# Replacements in an antibody Fv against a DUF4240 protein

The target was a DUF4240 domain-containing protein from Bacteroidota.

Target sequence: MNSNELKSFWSVIEQSQNNVNRLQTILENYTKEELIKFQEIFVELSAELKDEPYIDYMEDSEDGIEDIANWIVSKGEIFYNNILNNPEKTPYSVENLTDEILYGIADDVCFEKYGITTGIW

Starting Fv, with VH and VL each numbered sequentially: VH: QVQLVQSGAEVKKPGASVKVSCKASGYDFKIAAMHWVRQAPGQGLEWMGYIRIHDAKTKYAQNFQDRVTMTRDTSISTAYMELSRLRSDDTAVYYCARYVGQDEEYTDAYWGQGTTVTVSS VL: DIVMSQSPSSLSASVGDRVTITCKSSQSVYKSLNGKELLAWYQQKPGKSPKLLIYWADKLASGVPDRFSGSGSGTDFTLTISSLQPEDFATYYCQQYASGHTFGQGTKLEIK

Predicted starting complex, target first:
Amino acid sequence: MNSNELKSFWSVIEQSQNNVNRLQTILENYTKEELIKFQEIFVELSAELKDEPYIDYMEDSEDGIEDIANWIVSKGEIFYNNILNNPEKTPYSVENLTDEILYGIADDVCFEKYGITTGIW
Amino acid sequence: QVQLVQSGAEVKKPGASVKVSCKASGYDFKIAAMHWVRQAPGQGLEWMGYIRIHDAKTKYAQNFQDRVTMTRDTSISTAYMELSRLRSDDTAVYYCARYVGQDEEYTDAYWGQGTTVTVSS
Amino acid sequence: DIVMSQSPSSLSASVGDRVTITCKSSQSVYKSLNGKELLAWYQQKPGKSPKLLIYWADKLASGVPDRFSGSGSGTDFTLTISSLQPEDFATYYCQQYASGHTFGQGTKLEIK
């Protein structure tokens, strides 16, 4: 991903205000290629957190680690970068916060609009 | 070439369950939904539901909602449909299908060969 | 769910005839999100899987002869076969895939 694509991604996350319905409305204007790119960036950013030192602070389950990483991306650029710079601030669990996770909304929109998912996971 | 190859014919007693498999090849299995459609002898086509392969999200037709389960195994490119509490009027040919998309790149439809399920009293 | 009403239920015709089959949906099958009429027509012969003829209401599927055509919008749709051939005697289904993915009950086209 390039810096323009990343900037656009974070702008969309910010506009969603951690609300799945708002993100869905924003992404409904996207082309299939733009939805695929959005999901690619989401997954790449989430993958940065699924490694040491961040996983050392997380609950010891694959589903938990996945949810925590996706939740951190969902909170926006400032929060994400704060975690990158301060790994000890990584939450242990987001069990009570899963309704704030924005992972997969691009797949929902892609499916509704184009009949396929992004294929990115 | 795209192929959907289904499991063989089944004979069941009322009250039993049946699980039909559908192995896909020749396209990106994870980006499409797999639909299940049945046809009773001498009758029309009846949509049962779909599974989104990417995330296993399902949608079932109302009259199958409490009896059907659709699953998939992405490691072997195979979708499954299980129908429980079988009745004699569940005797039909069961098809898996990848429908024509809503996008210019996915304008073909593909159907399995069908699996005959006979429910004998 | 969107109910699909197809007519006639059966039809007798001769080779060379022009045939029209209609399909009416209980709700619009137009999807504003992608700008398409999400309606398809299928042909099915005994013992065979359905074969796609028409998608998006009026687009001819790959490998389908141009004697087949589709038309309509919103709730009213038509499949036309301009000059029947011996291989066209089959059952025809319309299908909406806008919401709930329902089929018409079929039209059996028989040789006169």
């Amino acid at each position: 991903m390039n810096s323009n694509e990343l900037k656009s991604f974070w702008s969309v996350i910010e506009q969603s205000q951690n609300n799945v319905n708002r993100l869905q409305t924003i992404l409904e204007n996207y082309t299939k290629e733009e939805l695929i790119k959005f999901q690619e960036i989401f997954v790449e950013l989430s993958a940065e957190l699924k490694d040491e030192p961040y996983i050392d602070y997380m609950e010891d389950s694959e589903d938990g680690i996945e949810d925590i990483a996706n939740w951190i991306v969902s909170k926006g650029e400032i929060f994400y970068n704060n975690i990158l710079n301060n790994p000890e601030k990584t939450p242990y669990s987001v069990e009570n916060l899963t309704d704030e996770i924005l992972y997969g909304i691009a797949d929902d929109v892609c499916f509704e609009k184009y009949g396929i998912t992004t294929g990115i996971w | 070439q795209v192929q959907l190859v289904q499991s063989g014919a089944e004979v069941k007693k009322p009250g039993a369950s049946v699980k039909v498999s559908c192995k896909a090849s020749g396209y990106d299995f994870k980006i499409a939904a797999m639909h299940w459609v049945r046809q009773a002898p001498g009758q029309g086509l009846e949509w049962m539901g779909y599974i989104r392969i990417h995330d296993a999200k399902t949608k079932y037709a109302q009259n199958f909602q409490d009896r059907v389960t659709m699953t998939r195994d992405t490691s072997i490119s195979t979708a499954y449909m299980e129908l429980s509490r079988l009745r004699s009027d569940d005797t039909a040919v069961y098809y898996c299908a990848r429908y024509v998309g809503q996008d210019e790149e996915y304008t073909d439809a593909y159907w399995g060969q069908g699996t005959t399920v006979t429910v004998s009293s | 769910d969107i109910v699909m009403s197809q007519s006639p239920s059966s039809l007798s015709a001769s080779v060379g005839d022009r045939v029209t089959i209609t399909c009416k949906s209980s709700q619009s099958v137009y999807k504003s999100l992608n700008g398409k009429e999400l309606l398809a027509w299928y042909q099915q012969k005994p013992g065979k899987s359905p074969k796609l003829l028409i998608y998006w209401a009026d687009k001819l599927a790959s490998g389908v002869p141009d004697r087949f055509s589709g038309s309509g919008s919103g709730t009213d749709f038509t499949l036309t076969i301009s000059s029947l051939q011996p291989e066209d005697f089959a059952t025809y289904y319309c299908q909406q895939y806008a919401s709930g993915h329902t089929f018409g009950q079929g039209t059996k086209l028989e040789i006169k």

All structures and effects on binding described here were computed by a prediction model, not measured in a laboratory.

## Round 1

Replacing G with M at VH position 101 and Q with G at VH position 102 was expected to enhance affinity. In CDR-H3, Q102 had rested against target Y114 and G115, sharing a main-chain hydrogen bond with Y114. G102 only grazed target K113 and Y114, while M101 found no lasting partner. Nearby, VH V100 gained packing against target I116. The loop may have settled differently, but the contacts at the replaced positions did not explain the gain. Both replacements entered the baseline.

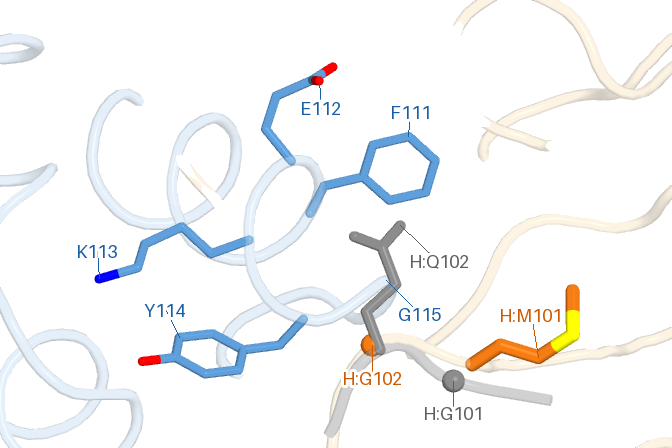
VH Q to G at 102 and G to M at 101 beside target F111 through G115, with old side chains gray, new ones orange and target residues blue. In every panel, a dashed line is a polar contact in that particular model; the text goes by what most predictions agree on, which may be fewer bonds.

## Round 2

Two VH replacements, I to E at position 31 and V to I at position 100, were expected to reduce affinity. In CDR-H1, I31 had packed against target I116 and hydrogen-bonded to target T117. E31 kept the bond between backbones but lost the packing. In CDR-H3, I100 covered target G115 and I116 just as valine had. A charge beside hydrophobic I116 seemed the likelier cause, although neither replacement was tried alone. The baseline stayed as it was.

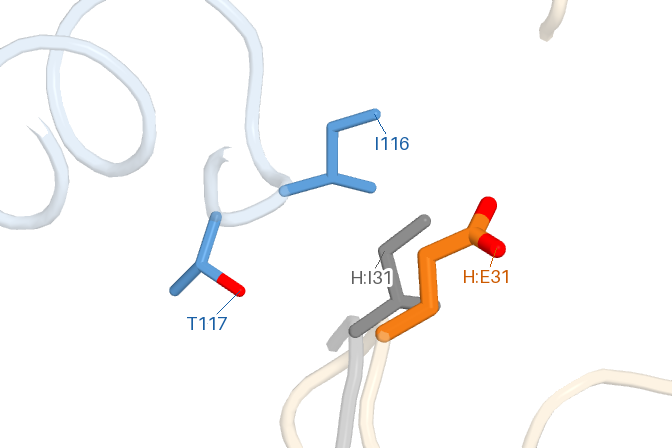
VH I to E at position 31, with target I116 and T117.

## Round 3

Next came H to L at VH position 54 and G back to Q at VH position 102, a pair expected to enhance affinity. In CDR-H2, H54 had lain against target T117 and W121. L54 kept both and also reached G119, plausibly because a branched nonpolar side chain fitted the surface beside the tryptophan ring. Q102 again packed against target Y114 and G115, now with a hydrogen bond to the backbone of E112.

Elsewhere, VH K30 gained a backbone hydrogen bond to target T117, VH I31 lost its packing against target I116, and VH D55 came near the similarly charged target D107. Either replacement could have supplied the benefit, and both were carried forward.

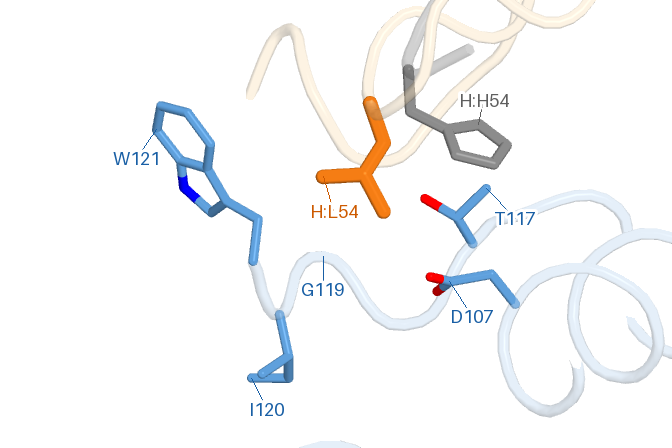
VH H to L at position 54, with target D107, T117, G119 and W121.

## Round 4

A single replacement, K to Y at VH position 57, was expected to reduce affinity sharply. This CDR-H2 lysine had formed a salt bridge with target D108, whereas tyrosine made no persistent contact. Because the acidic VH D55 also sat near D108, the lysine may have both attracted the target and offset a local repulsion. VH L54 gained packing against target D107 and VH D55 was no longer close to that residue, but these shifts did not compensate. The baseline kept K57.

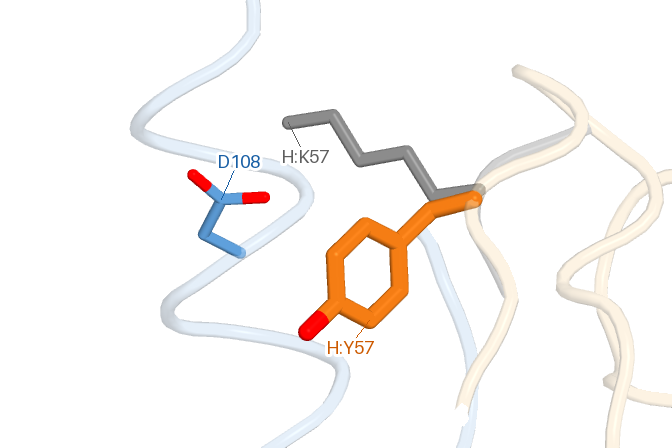
VH K to Y at position 57, with target D108.

## Round 5

Changing K to I at VH position 30 together with R to F at VH position 52 was expected to reduce affinity greatly. K30 in CDR-H1 had touched target W121 and made a backbone hydrogen bond to T117. R52 in CDR-H2 had formed a salt bridge with target D108 while lying against F111 and T117.

The variant could not be placed reliably on the target, so its new contacts were unknown. Phenylalanine can offer packing but not arginine's charge, which made the loss of the salt bridge a reasonable, unproven explanation. Neither replacement was kept.

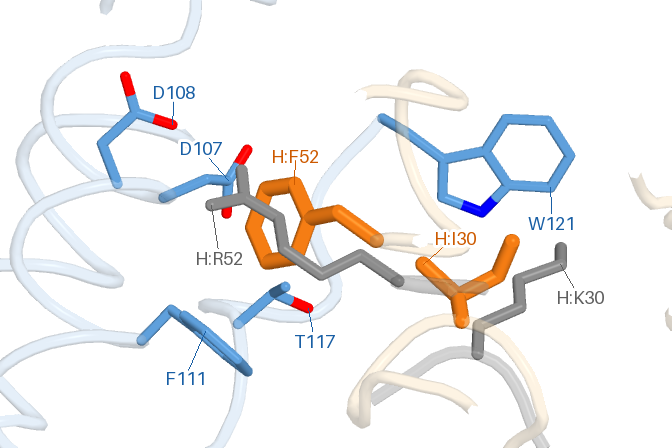
VH R to F at 52 and K to I at 30, with target D108, F111, T117 and W121.

## Round 6

At VH position 32, A to F was expected to enhance affinity. The small CDR-H1 alanine had made no stable contact, but the phenylalanine ring reached target I116, and VH V100 picked up packing against target G115. The larger side chain probably helped bury the nonpolar isoleucine, which VH V100 and Y106 also contacted. With no other replacement present, the gain could be assigned to F32, which joined the baseline.

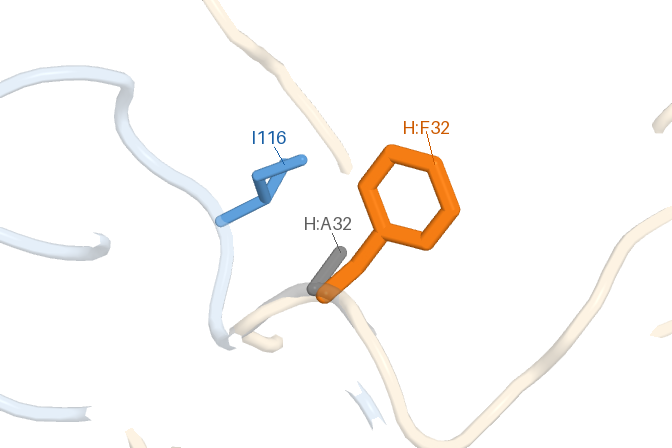
VH A to F at position 32, with target I116.

## Round 7

Replacing H with Y at VL position 101 was expected to leave affinity about the same. The CDR-L3 histidine had no regular partner on the target, and tyrosine merely brushed target F111. VH K30 meanwhile lost its packing against target W121. Such a glancing aromatic contact apparently added little, and the baseline retained histidine.

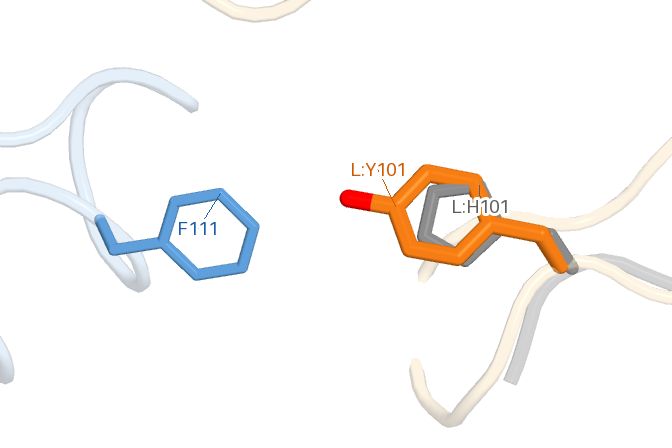
VL H to Y at position 101, with target F111.

## Round 8

In VL, N to S at position 34 combined with S to D at position 99 was expected to reduce affinity. N34 in CDR-L1 had hydrogen-bonded to the backbone of target K113, and the shorter serine lost that link. Position 99 in CDR-L3 held no consistent contact with either side chain, while VH R52 lost its packing against target D108. The missing hydrogen bond was the more direct explanation, but this round alone could not separate the replacements. The pair was dropped.

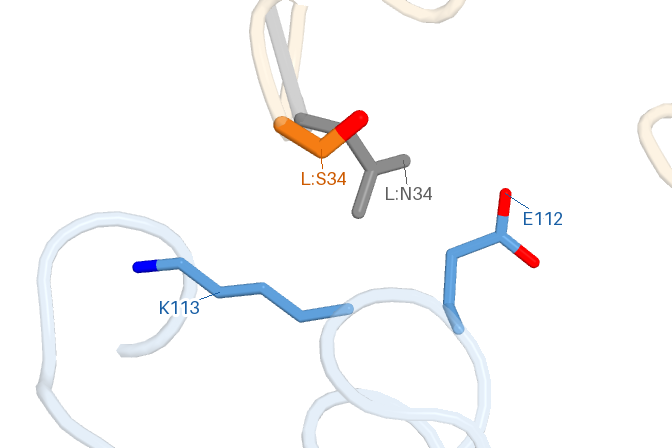
VL N to S at position 34, with target E112 and K113.

## Round 9

Pairing L to T at VH position 54 with L to Q at VL position 33 was expected to reduce affinity. In the baseline, VH L54 spanned target D107, T117, G119 and W121. Threonine gained a hydrogen bond to T117 but packed against that residue only. Likewise, L33 in CDR-L1 had covered target E28, E112 and K113, whereas glutamine retained just K113. Both polar replacements gave up broad packing, which the new bond apparently could not repay. Both leucines stayed in the baseline.

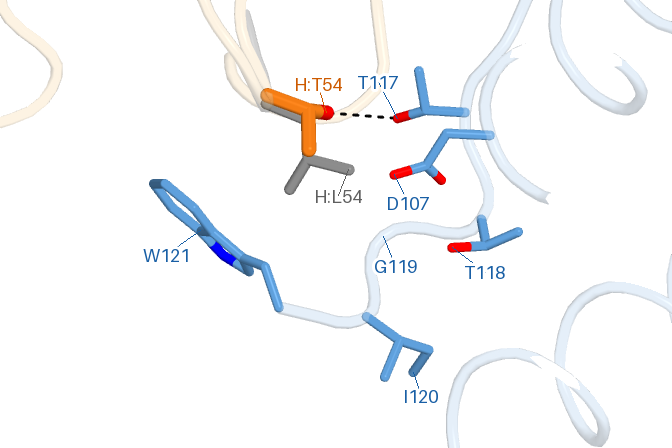
VH L to T at position 54, with target D107 and T117 through W121.

## Round 10

On its own, N to S at VL position 34 was expected to reduce affinity. The hydrogen bond to the backbone of target K113 disappeared again, and VH V100 lost its packing against target G115. This replacement was therefore enough to cause a decline like that in round 8. Serine can form hydrogen bonds, but it probably lacked the reach of asparagine's amide here. N34 was retained.

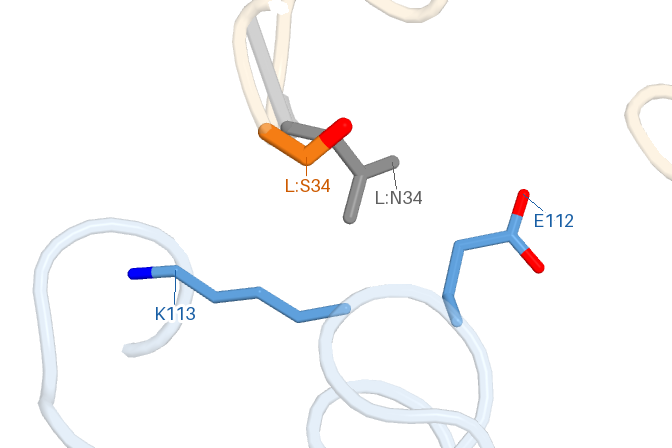
VL N to S at position 34, shown beside target E112 and K113.

## Round 11

Taken alone, S to D at VL position 99 was expected to have little effect on affinity. Neither residue engaged the target steadily. VH R52 lost its packing against target D108, as in round 8, but kept the salt bridge, suggesting that this packing mattered little. Together with round 10, the result pointed to VL position 34 as the source of the earlier loss. The baseline was unchanged.

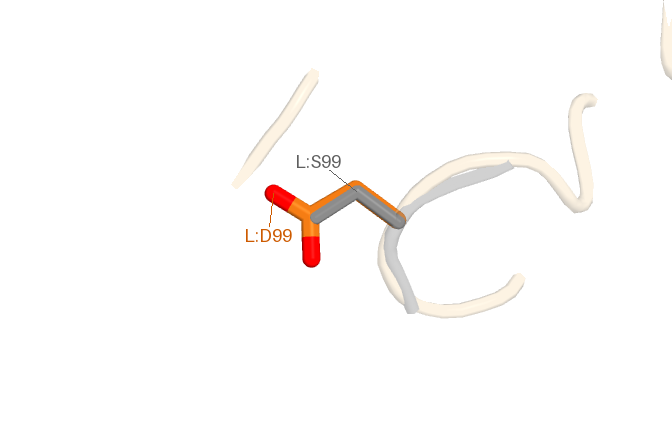
VL S to D at position 99, with no target residue near enough to be drawn.

## Round 12

With M to T at VH position 101 and S to D at VL position 99, affinity was expected to remain roughly level. Unlike methionine, T101 hydrogen-bonded to the backbone of target Y114 and packed against G115. Its neighbors VH Q102 and D103 also gained hydrogen bonds to this stretch of target backbone, while VL D99 remained unengaged.

However, VH V100 lost its packing against target G115 and I116, as did VH K30 against target W121. The gains and losses may have canceled, especially since polar groups must give up bonds to water before bonding to each other. Neither replacement was adopted.

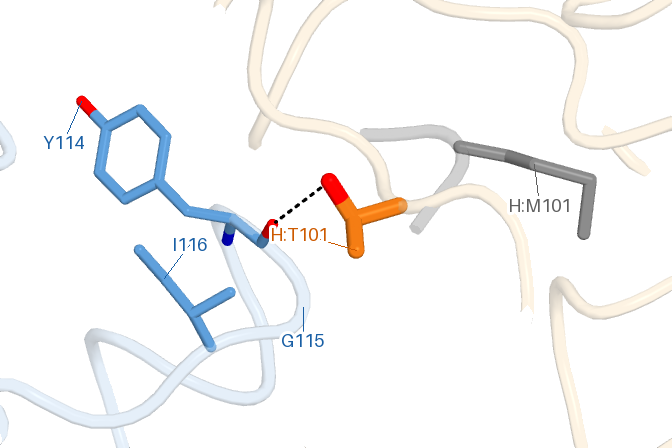
VH M to T at position 101, with target Y114, G115 and I116.

## Round 13

The VH replacements K to H at position 30 and Q to F at position 102 were expected to leave affinity essentially unchanged. H30 preserved the packing against target W121 and added a backbone hydrogen bond to T117. F102 lay against target Y114 and G115 but could not make glutamine's hydrogen bond to the E112 backbone, and VH D103 lost packing against target K32. This looked like an even trade, and the baseline stood.

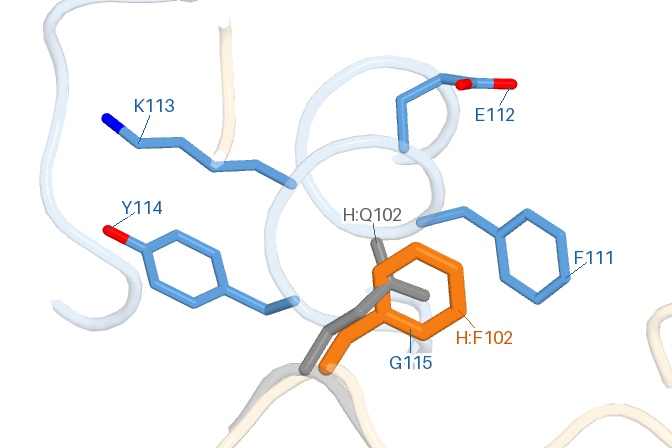
VH Q to F at position 102, with target F111 through G115.

## Round 14

At VH position 54, L to R was expected to reduce affinity. Arginine formed a salt bridge with target D107 and a hydrogen bond to target Y103, and still packed against D107 and W121. It lost leucine's contacts with target T117 and G119, however. Close coverage of that loop seemed to be worth more than the new polar interactions, perhaps because a long, charged side chain is costly to immobilize and strip of water. Leucine remained.

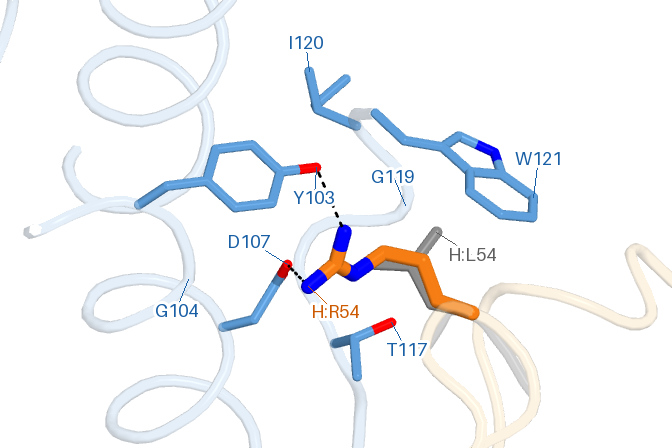
VH L to R at position 54, with target Y103, D107, T117, G119 and W121.

## Round 15

Changing L back to H at VH position 54, along with L to E at VL position 33, was expected to reduce affinity. H54 hydrogen-bonded to target D107 and kept most of leucine's packing but, like threonine and arginine, missed G119. VL E33 lost the packing against target E28, E112 and K113 and placed its negative charge near E28. Lost packing and repulsion could both have contributed, and the pair was set aside.

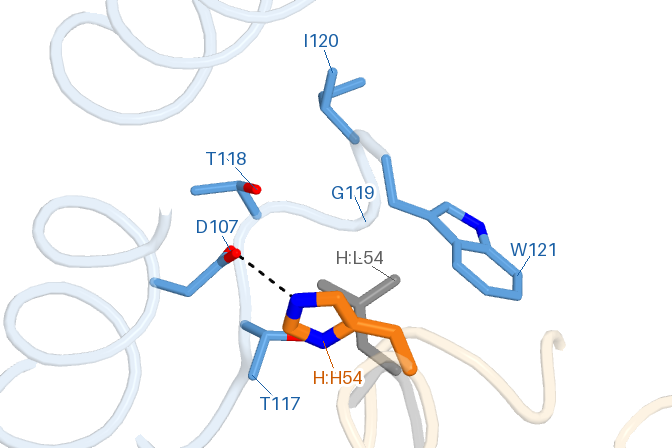
VH L to H at position 54, with target D107 and T117 through W121.

## The best design

The baseline established in round 6 ranked highest overall: VH: QVQLVQSGAEVKKPGASVKVSCKASGYDFKIFAMHWVRQAPGQGLEWMGYIRILDAKTKYAQNFQDRVTMTRDTSISTAYMELSRLRSDDTAVYYCARYVMQDEEYTDAYWGQGTTVTVSS VL: DIVMSQSPSSLSASVGDRVTITCKSSQSVYKSLNGKELLAWYQQKPGKSPKLLIYWADKLASGVPDRFSGSGSGTDFTLTISSLQPEDFATYYCQQYASGHTFGQGTKLEIK

It differed from the start by three VH replacements: A to F at position 32, H to L at position 54 and G to M at position 101. Together they were expected to enhance affinity greatly, and the interface was predicted with confidence.

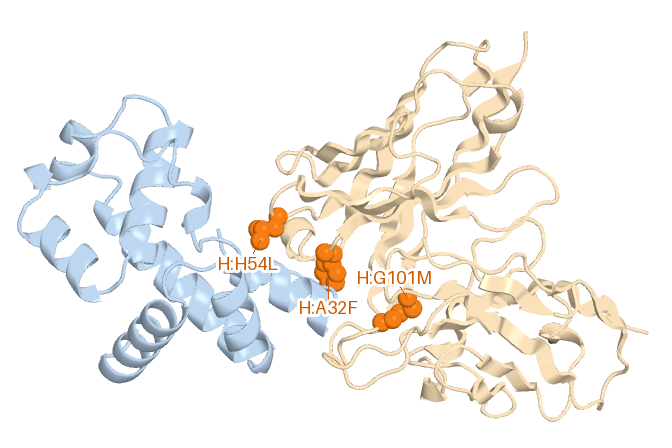
The whole final complex, with the target pale blue, the binder pale orange and the side chains that differ from the start as orange spheres.

## What this target wants from a binder

The predictions favored nonpolar coverage of the target loop from G115 to W121. That meant an aromatic ring at VH 32, joining VH V100 and Y106 around target I116, and leucine at VH 54 across target T117, G119 and W121. VH I31 held the loop's backbone, while VH A33 and Y50 met the nearby target F111.

On the target's helices, the favored design paired opposite charges: VH R52 and K57 with target D108, VH D103 and E105 with target K32, and VL K31 with target E112. Of these, only K57 was examined alone. In CDR-L1, the predictions preferred asparagine at VL 34 to reach the backbone of target K113 and, on evidence from paired replacements only, leucine at VL 33.

They argued against removing positive charge near target D108, shortening VL N34, or putting polar side chains at VH 54, and less conclusively against acidic residues at VH 31 and VL 33. VL 99 and 101 tolerated the replacements tried. Added hydrogen bonds brought no predicted advantage when they came at the expense of existing packing.